The target is a RidA family protein with the sequence: MTAVRRIRAAALPDLPDASWSNALLVGEELVMSGMTAHPATRQAAERGAALDAHAQALVVLGKVKALLEAAGGHVGNLYKLNVYVTRIADKDAIGRARQEFFAGQGTFPASTLVEVSGLVFPELLVEIDAWARLDIDLANCDEA

The starting antibody Fv, its heavy (H:) and light (L:) chains each numbered sequentially, is: VH: QVQLQESGPGLVKPSQTLSLTCSFSGFSMKKDGVLVGWIRQPSGKGLEWLAYITARDVKEYNPSLKSRLTISKDTSKNQVSLKITSVTAADTAVYFCARIYKNNFDYWGQGTLVTVSS VL: DIQMTQSTSSLSASVGDRVTITCRASQRIQKNLAWYQQKPGKAVKLLILYADKLQSGVPSRFSGSGSGTDYTLTISSLQQEDFATYFCQQSFRLPFTFGQGTKLEIK

The predicted pose of the binder on its target:
Amino acid sequence: MTAVRRIRAAALPDLPDASWSNALLVGEELVMSGMTAHPATRQAAERGAALDAHAQALVVLGKVKALLEAAGGHVGNLYKLNVYVTRIADKDAIGRARQEFFAGQGTFPASTLVEVSGLVFPELLVEIDAWARLDIDLANCDEA
Amino acid sequence: QVQLQESGPGLVKPSQTLSLTCSFSGFSMKKDGVLVGWIRQPSGKGLEWLAYITARDVKEYNPSLKSRLTISKDTSKNQVSLKITSVTAADTAVYFCARIYKNNFDYWGQGTLVTVSS
Amino acid sequence: DIQMTQSTSSLSASVGDRVTITCRASQRIQKNLAWYQQKPGKAVKLLILYADKLQSGVPSRFSGSGSGTDYTLTISSLQQEDFATYFCQQSFRLPFTFGQGTKLEIK
């Protein structure tokens, strides 16, 4: 029977009454909910400000890193990103955030990036569904 | 031929700011996807990582020293600089800059000795 | 912070000997471990990355092994030029941390 462990990160408290978990470790696979920059985006909007797509992507990737670390892993365990944007024009801003986040690793995760008609809150520009295994490391990726 | 070279003041008085410069050649931080960082070694002691900087100006610092460290770069000169404020005798060390690729320090400078003394 | 421990600070051996230097991490580091050689007056040299991969240009008498928390550097037939201090370093989490070093003295 494959072991399953609920992963909790202090920086990412589970919401009361949520019908989902932030992350589950299923054997070596870290299964994470899609992450957004909420509530930082709502808090900025309440101040009359906005987080652009680059800033939102960095918040999202920071949450993914926190879940990885809580599971006993690290960023090199990521192998796939599914990126959902509300404006396709933001694709280059997302690209810059990924280059910053994975800097020095040498190999990036595989990626799908698509435009969607909306995310759960109107100020959200990006959501990322990230895929990780604790038994891989993209910093140790063989090159063809 | 990847090369890195540190330059620094040699002698710094306590409470002053230590400034170091790394000049490098044979690679581009942006084009080669590499970082530049600083490591120090007090006499007869181990190596201590201090900071790194990316081509996109993302900076990471050793938390034990973060409040006193500032790393910066000048891309047009192929230089990376480190400042350490409020130095004490404990900051006496050989200071190295190094290139970082795949999270490894793959090329190092020869190091420069900095002594903190009255 | 992840502590890196090299239990032997100094080691004497003769040319031709097989030498093993050990390094222990305070937690699992998933083979995110490198070995470096330091000689007085010279730039530090990367020998091994990802626990067991030989850096380009490093003689094949050097090898690395290990997993989890326990790692080793092996020199299969010690040469005169291998007199140096050897450090391990973890890259699993910031801050990057180094072992205190093992000085290899050739007699």

All structures here are predictions, and each effect on binding is computed from the predicted interface rather than measured.

In CDR-H3, H:Asn103 makes a backbone-to-backbone hydrogen bond with target Gly104. What does H:Asn103Asp do?

Result: The variant is expected to be a much weaker binder, so the starting Fv remains the working design. No reliable pose emerges. One possible reason is that the new negative charge is repelled by target Asp137.

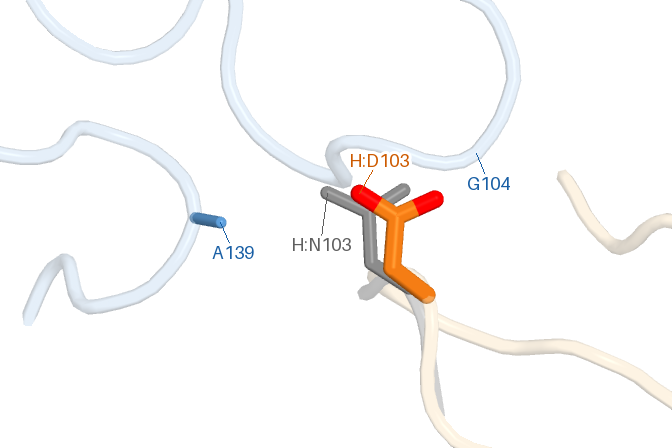
H:Asn103Asp is laid onto the starting pose near target Gly104 and Ala139, with the old side chain gray, the new one orange and the target residues blue. Dashes in these pictures mark polar contacts in a single prediction; the description keeps to bonds found in a majority of the models.

The ring of L:Phe92 in CDR-L3 rests against target Gly73 and His74. How does L:Phe92Arg fare?

Result: A much weaker binder is expected, and the phenylalanine stays. The complex cannot be modelled with confidence, but a flexible, charged side chain is plausibly a poor substitute for a ring lying against glycine and histidine.

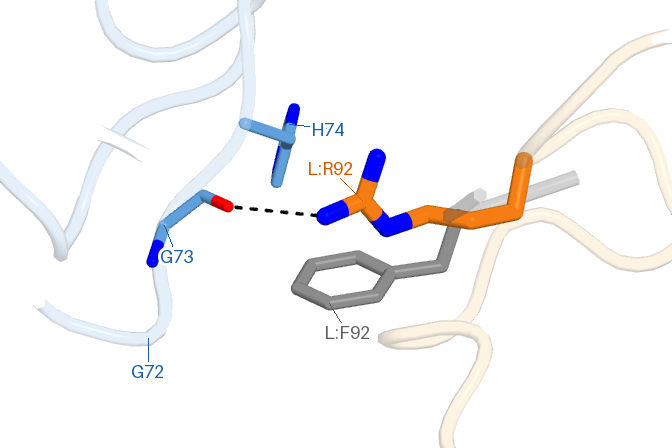
L:Phe92Arg is shown with target Gly72, Gly73 and His74.

H:Tyr101 in CDR-H3 contacts target Gly106. L:Arg93 in CDR-L3 lies against target Glu69 and hydrogen bonds to the backbone of Glu69 and Gly73. What follows from H:Tyr101Lys/L:Arg93Lys?

Result: This pair is expected to bind much more weakly and is dropped. Its placement on the target is uncertain. Lysine has neither tyrosine's ring nor arginine's spread of hydrogen bond donors, so either mutation could be responsible.

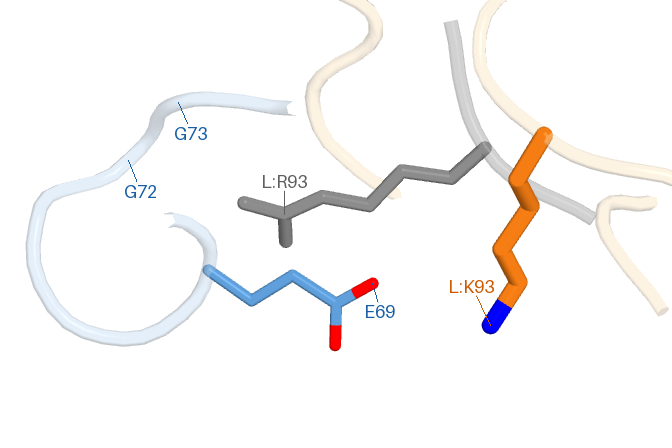
L:Arg93Lys is shown with target Glu69, Gly72 and Gly73.

In CDR-L1, L:Gln30 hydrogen bonds to target Asn77 and the backbone of target Leu134. What is the effect of L:Gln30His?

Result: The prediction is a much weaker binder, so glutamine is kept. There is no dependable pose to inspect, though the rigid histidine ring may be unable to reach the partners of the flexible amide.

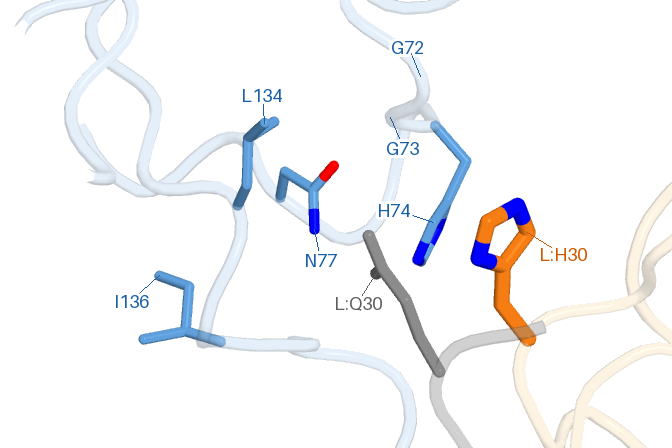
L:Gln30His appears among target Gly72, Gly73, His74, Asn77, Leu134 and Ile136.

H:Asn103 bonds through its backbone to target Gly104, while L:Tyr50 in CDR-L2 leans on target Asp137 and Asn140. How does H:Asn103Val/L:Tyr50Leu compare with the working design?

Result: It is expected to be a much weaker binder and is set aside. With no trustworthy pose, the cause stays open. Branched valine might distort the loop, or leucine might suit the polar patch less well than tyrosine.

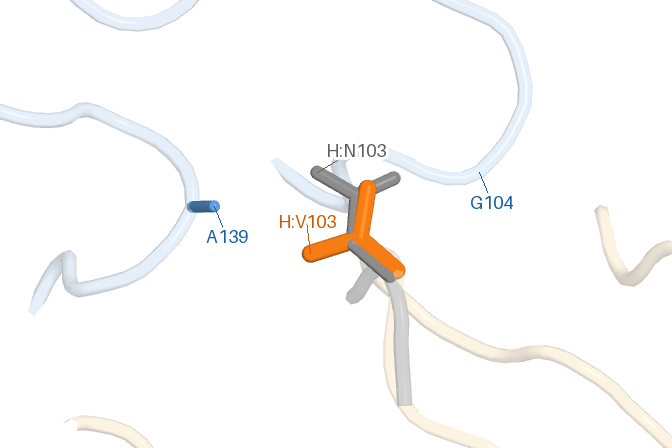
H:Asn103Val is laid onto the starting pose near target Gly104 and Ala139.

H:Asp32 in CDR-H1 has no consistent contact with the target, and H:Val58 in CDR-H2 touches target Glu100. What happens with H:Asp32Asn/H:Val58Tyr?

Result: The variant is expected to be a stronger binder and becomes the working design. H:Asn32 meets target Phe108, and H:Tyr58 covers target Glu100 and Ala103. Meanwhile H:Thr54 eases off target Ala103, and H:Arg56 leaves target Glu100. A neutral amide may sit beside a phenyl ring more readily than a carboxylate does, but this variant alone cannot separate the mutations.

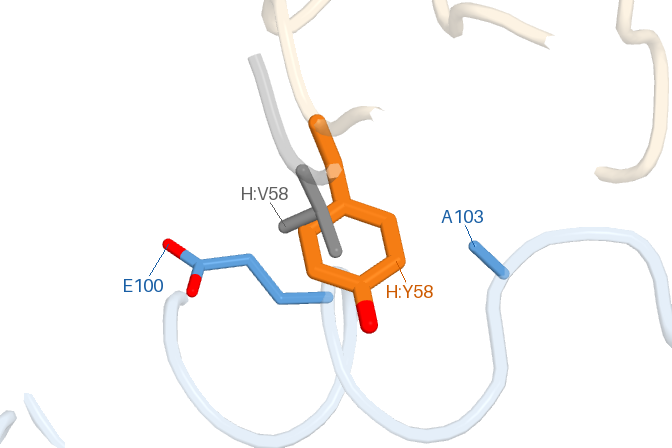
H:Val58Tyr is shown with target Glu100 and Ala103.

H:Tyr58 now lies against target Glu100 and Ala103. What does the reversal H:Tyr58Val do?

Result: A stronger binder is expected, and valine is carried forward. It contacts only target Glu100, so the contacts do not explain the gain. The new working design differs from the start only by H:Asp32Asn, which points to that mutation as the source of the previous improvement.

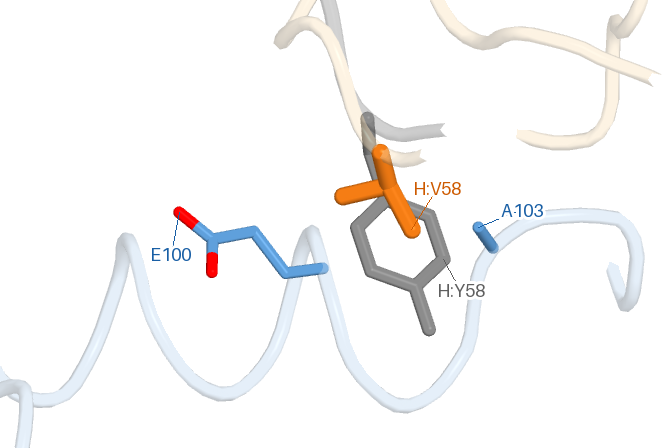
H:Tyr58Val is shown with target Glu100 and Ala103.

H:Thr54 in CDR-H2 only grazes target Ala103, and H:Asn103 still has its backbone bond to target Gly104. How does H:Thr54Ser/H:Asn103Arg fare?

Result: This variant is expected to be a much stronger binder, and both mutations enter the working design. H:Arg103 keeps the backbone bond, adds a hydrogen bond to target Gln105 and forms a salt bridge with target Asp137. H:Ser54 remains a marginal contact. Elsewhere, H:Val58 reaches target Ala103, and L:Gln30 loses its bond to target Leu134. A long, positive side chain reaching an acidic residue is the likeliest explanation, although the serine's share is not isolated.

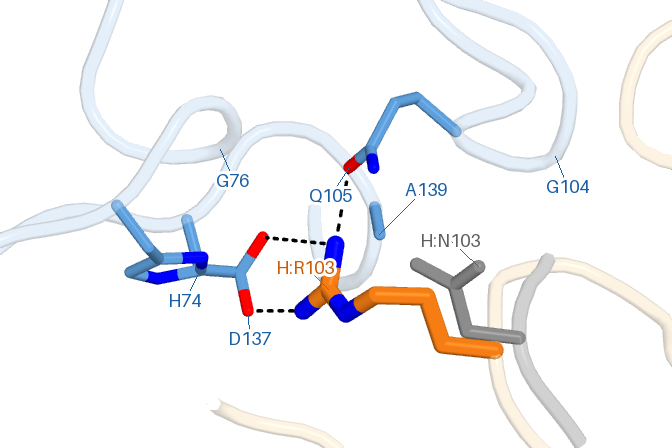
H:Asn103Arg appears with target His74, Gly76, Gly104, Gln105, Asp137 and Ala139.

H:Gly33 in CDR-H1 brushes target Gly104, Gln105 and Gly106. L:Tyr50 now rests on target Ala139 and Asn140 and hydrogen bonds to the Ala139 backbone. What comes of H:Gly33His/L:Tyr50Thr?

Result: Much weaker binding is expected, and neither mutation is kept. H:His33 contacts target Gln99 and Phe108 and makes a backbone bond with Gly104. L:Thr50 touches and hydrogen bonds to target Asn140 but misses Ala139. H:Asn32 loses target Phe108, and H:Val58 loses target Ala103. H:Arg56 trades packing against target Gln99 for a hydrogen bond and comes close to the like charge of target Arg96. These rearrangements, the missing tyrosine or both may outweigh the new contacts.

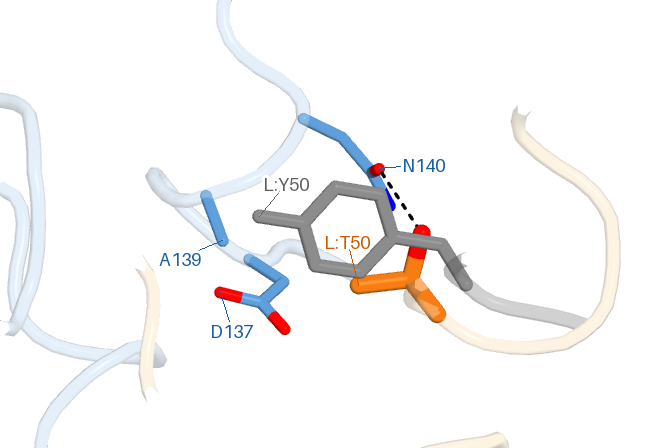
L:Tyr50Thr is shown with target Asp137, Ala139 and Asn140.

H:Gly33 skims the target's Gly104 to Gly106 stretch, and L:Arg93 bonds to the backbone of target Glu69 and Gly73. What does H:Gly33Arg/L:Arg93Lys do?

Result: The variant is expected to be a much weaker binder, leaving the working design unchanged. H:Arg33 meets target Phe108 while H:Asn32 loses it, and H:Val58 parts from target Ala103. L:Lys93 makes no lasting contact, although L:Asn32 gains a hydrogen bond to target His74. Lysine probably cannot bridge backbone carbonyls as arginine does, and bulk at H:33 may displace its neighbour, but neither mutation is tested alone.

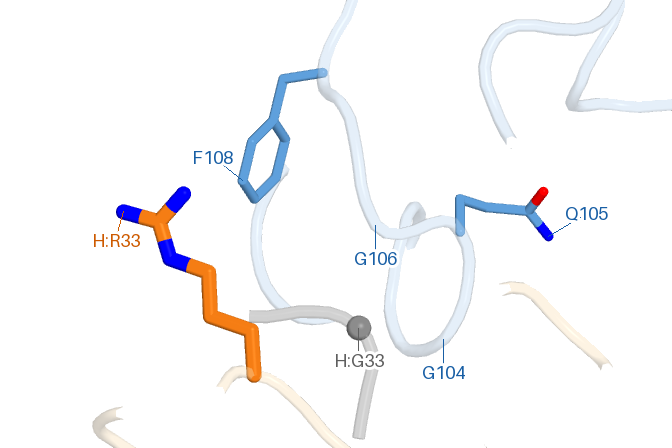
H:Gly33Arg is shown with target Gly104, Gln105, Gly106 and Phe108.

L:Tyr50 spans target Ala139 and Asn140 and bonds to the Ala139 backbone. What is the effect of L:Tyr50Thr by itself?

Result: It is expected to give a much weaker binder, so tyrosine stays. Threonine touches only target Asn140, and L:Lys53 loses its hydrogen bond to that residue, while H:Arg56 gains one to target Gln99. The short side chain apparently cannot replace the reach and surface of tyrosine. This mutation could by itself account for the earlier result with H:Gly33His.

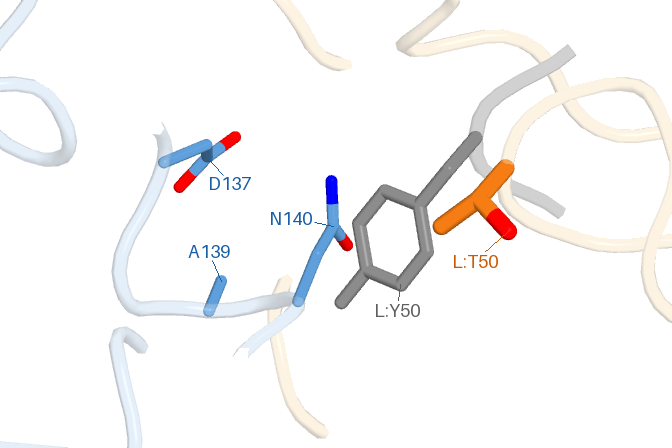
L:Tyr50Thr appears beside target Asp137, Ala139 and Asn140.

H:Arg103 engages target Gly104, Gln105 and Asp137. How does H:Arg103Lys compare?

Result: A weaker binder is expected, and arginine is retained. Lysine preserves the salt bridge to target Asp137 and touches Ala139, but the hydrogen bonds to Gly104 and Gln105 disappear. Positive charge therefore seems to be only part of what this position needs, with arginine's broad guanidinium group able to serve neighbouring partners at once.

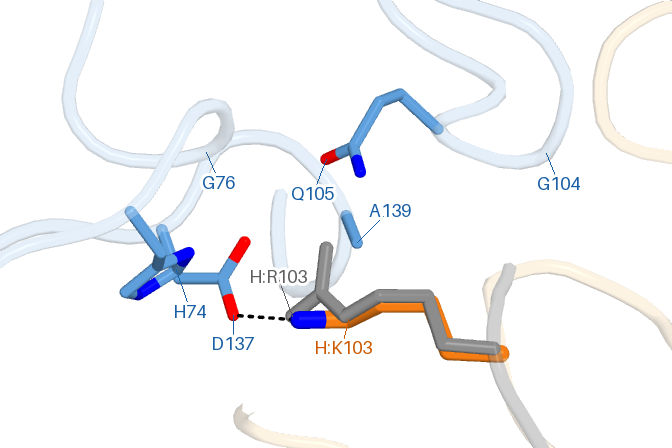
H:Arg103Lys appears with target His74, Gly76, Gly104, Gln105, Asp137 and Ala139.

In CDR-H1, H:Gly33 lightly touches target Gly104 to Gly106, and H:Leu35 sits against target Ala103 and Gly104. What happens with H:Gly33Ala/H:Leu35Phe?

Result: This variant is expected to bind much more weakly and is not adopted. It yields no convincing pose. Both mutations add bulk near the target's backbone, so crowding is plausible, though it cannot be assigned to either one.

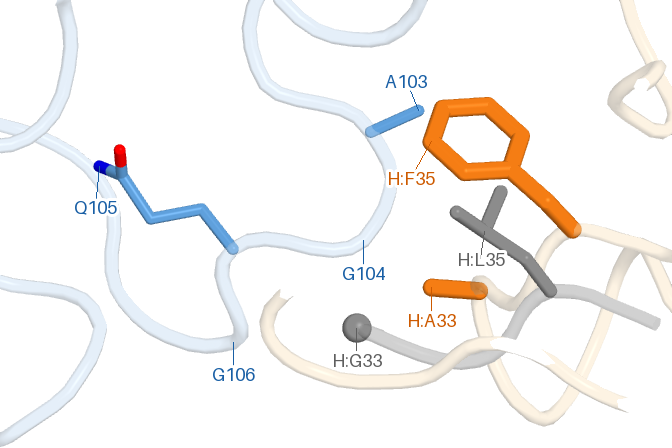
H:Gly33Ala/H:Leu35Phe is shown with target Ala103, Gly104, Gln105 and Gly106.

L:Phe92 lies on target Gly73 and His74, while L:Arg93 bonds to the backbone of target Glu69 and Gly73. What does L:Phe92Tyr/L:Arg93Tyr do?

Result: The variant is expected to be a weaker binder, and the working design stands. Both tyrosines touch target His74 and hydrogen bond to the Gly72 backbone, and L:Tyr93 also contacts and bonds to target Gly73. However, the hold on target Glu69 is gone, L:Gln30 loses a bond to the target Gly72 backbone, and L:Tyr50 lets go of target Ala139. The new contacts seem not to repay those losses.

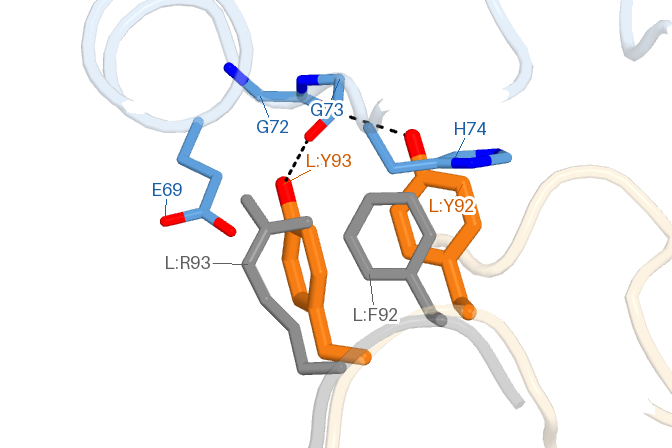
L:Phe92Tyr/L:Arg93Tyr is shown with target Glu69, Gly72, Gly73 and His74.

The best design overall carries H:Asp32Asn/H:Thr54Ser/H:Asn103Arg and is expected to be a much stronger binder than the start, with a confidently modelled interface. Its sequence is: VH: QVQLQESGPGLVKPSQTLSLTCSFSGFSMKKNGVLVGWIRQPSGKGLEWLAYISARDVKEYNPSLKSRLTISKDTSKNQVSLKITSVTAADTAVYFCARIYKRNFDYWGQGTLVTVSS VL: DIQMTQSTSSLSASVGDRVTITCRASQRIQKNLAWYQQKPGKAVKLLILYADKLQSGVPSRFSGSGSGTDYTLTISSLQQEDFATYFCQQSFRLPFTFGQGTKLEIK

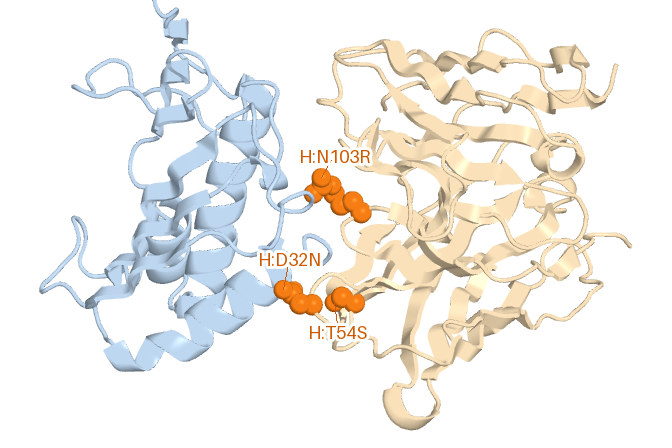
The whole final complex has the target in pale blue, the binder in pale orange and the side chains that differ from the start as orange spheres.

Against this target, the predictions favor a heavy chain that fits closely along the target loop from Ala103 to Phe108. H:Lys102 and H:Arg103 bond backbone to backbone with target Gly104, and the arginine also reaches target Gln105 and Asp137. Neutral asparagine is preferred to aspartate at H:32, where it meets target Phe108 and bonds to the Gly106 backbone. Moderately sized aliphatic residues, H:Leu35 and H:Val58, cover target Ala103, while H:Arg56 rests on target Gln99.

On the light chain, the predictions favor aromatic rings at L:Tyr50, against target Ala139 and Asn140, and at L:Phe92, against target Gly73 and His74. Long polar side chains supply hydrogen bonds around them: L:Gln30 to target Gly72 and Asn77, L:Lys53 to target Asn140, and L:Arg93 to the backbone of target Glu69 and Gly73.

The clearest things to avoid are an acid at H:103, lysine in place of the arginine there, threonine at L:50, arginine at L:92 and histidine at L:30. Enlarging H:Gly33 or H:Leu35 and replacing H:Tyr101 or L:Arg93 also look unfavorable in the predictions, though that evidence comes only from paired mutations.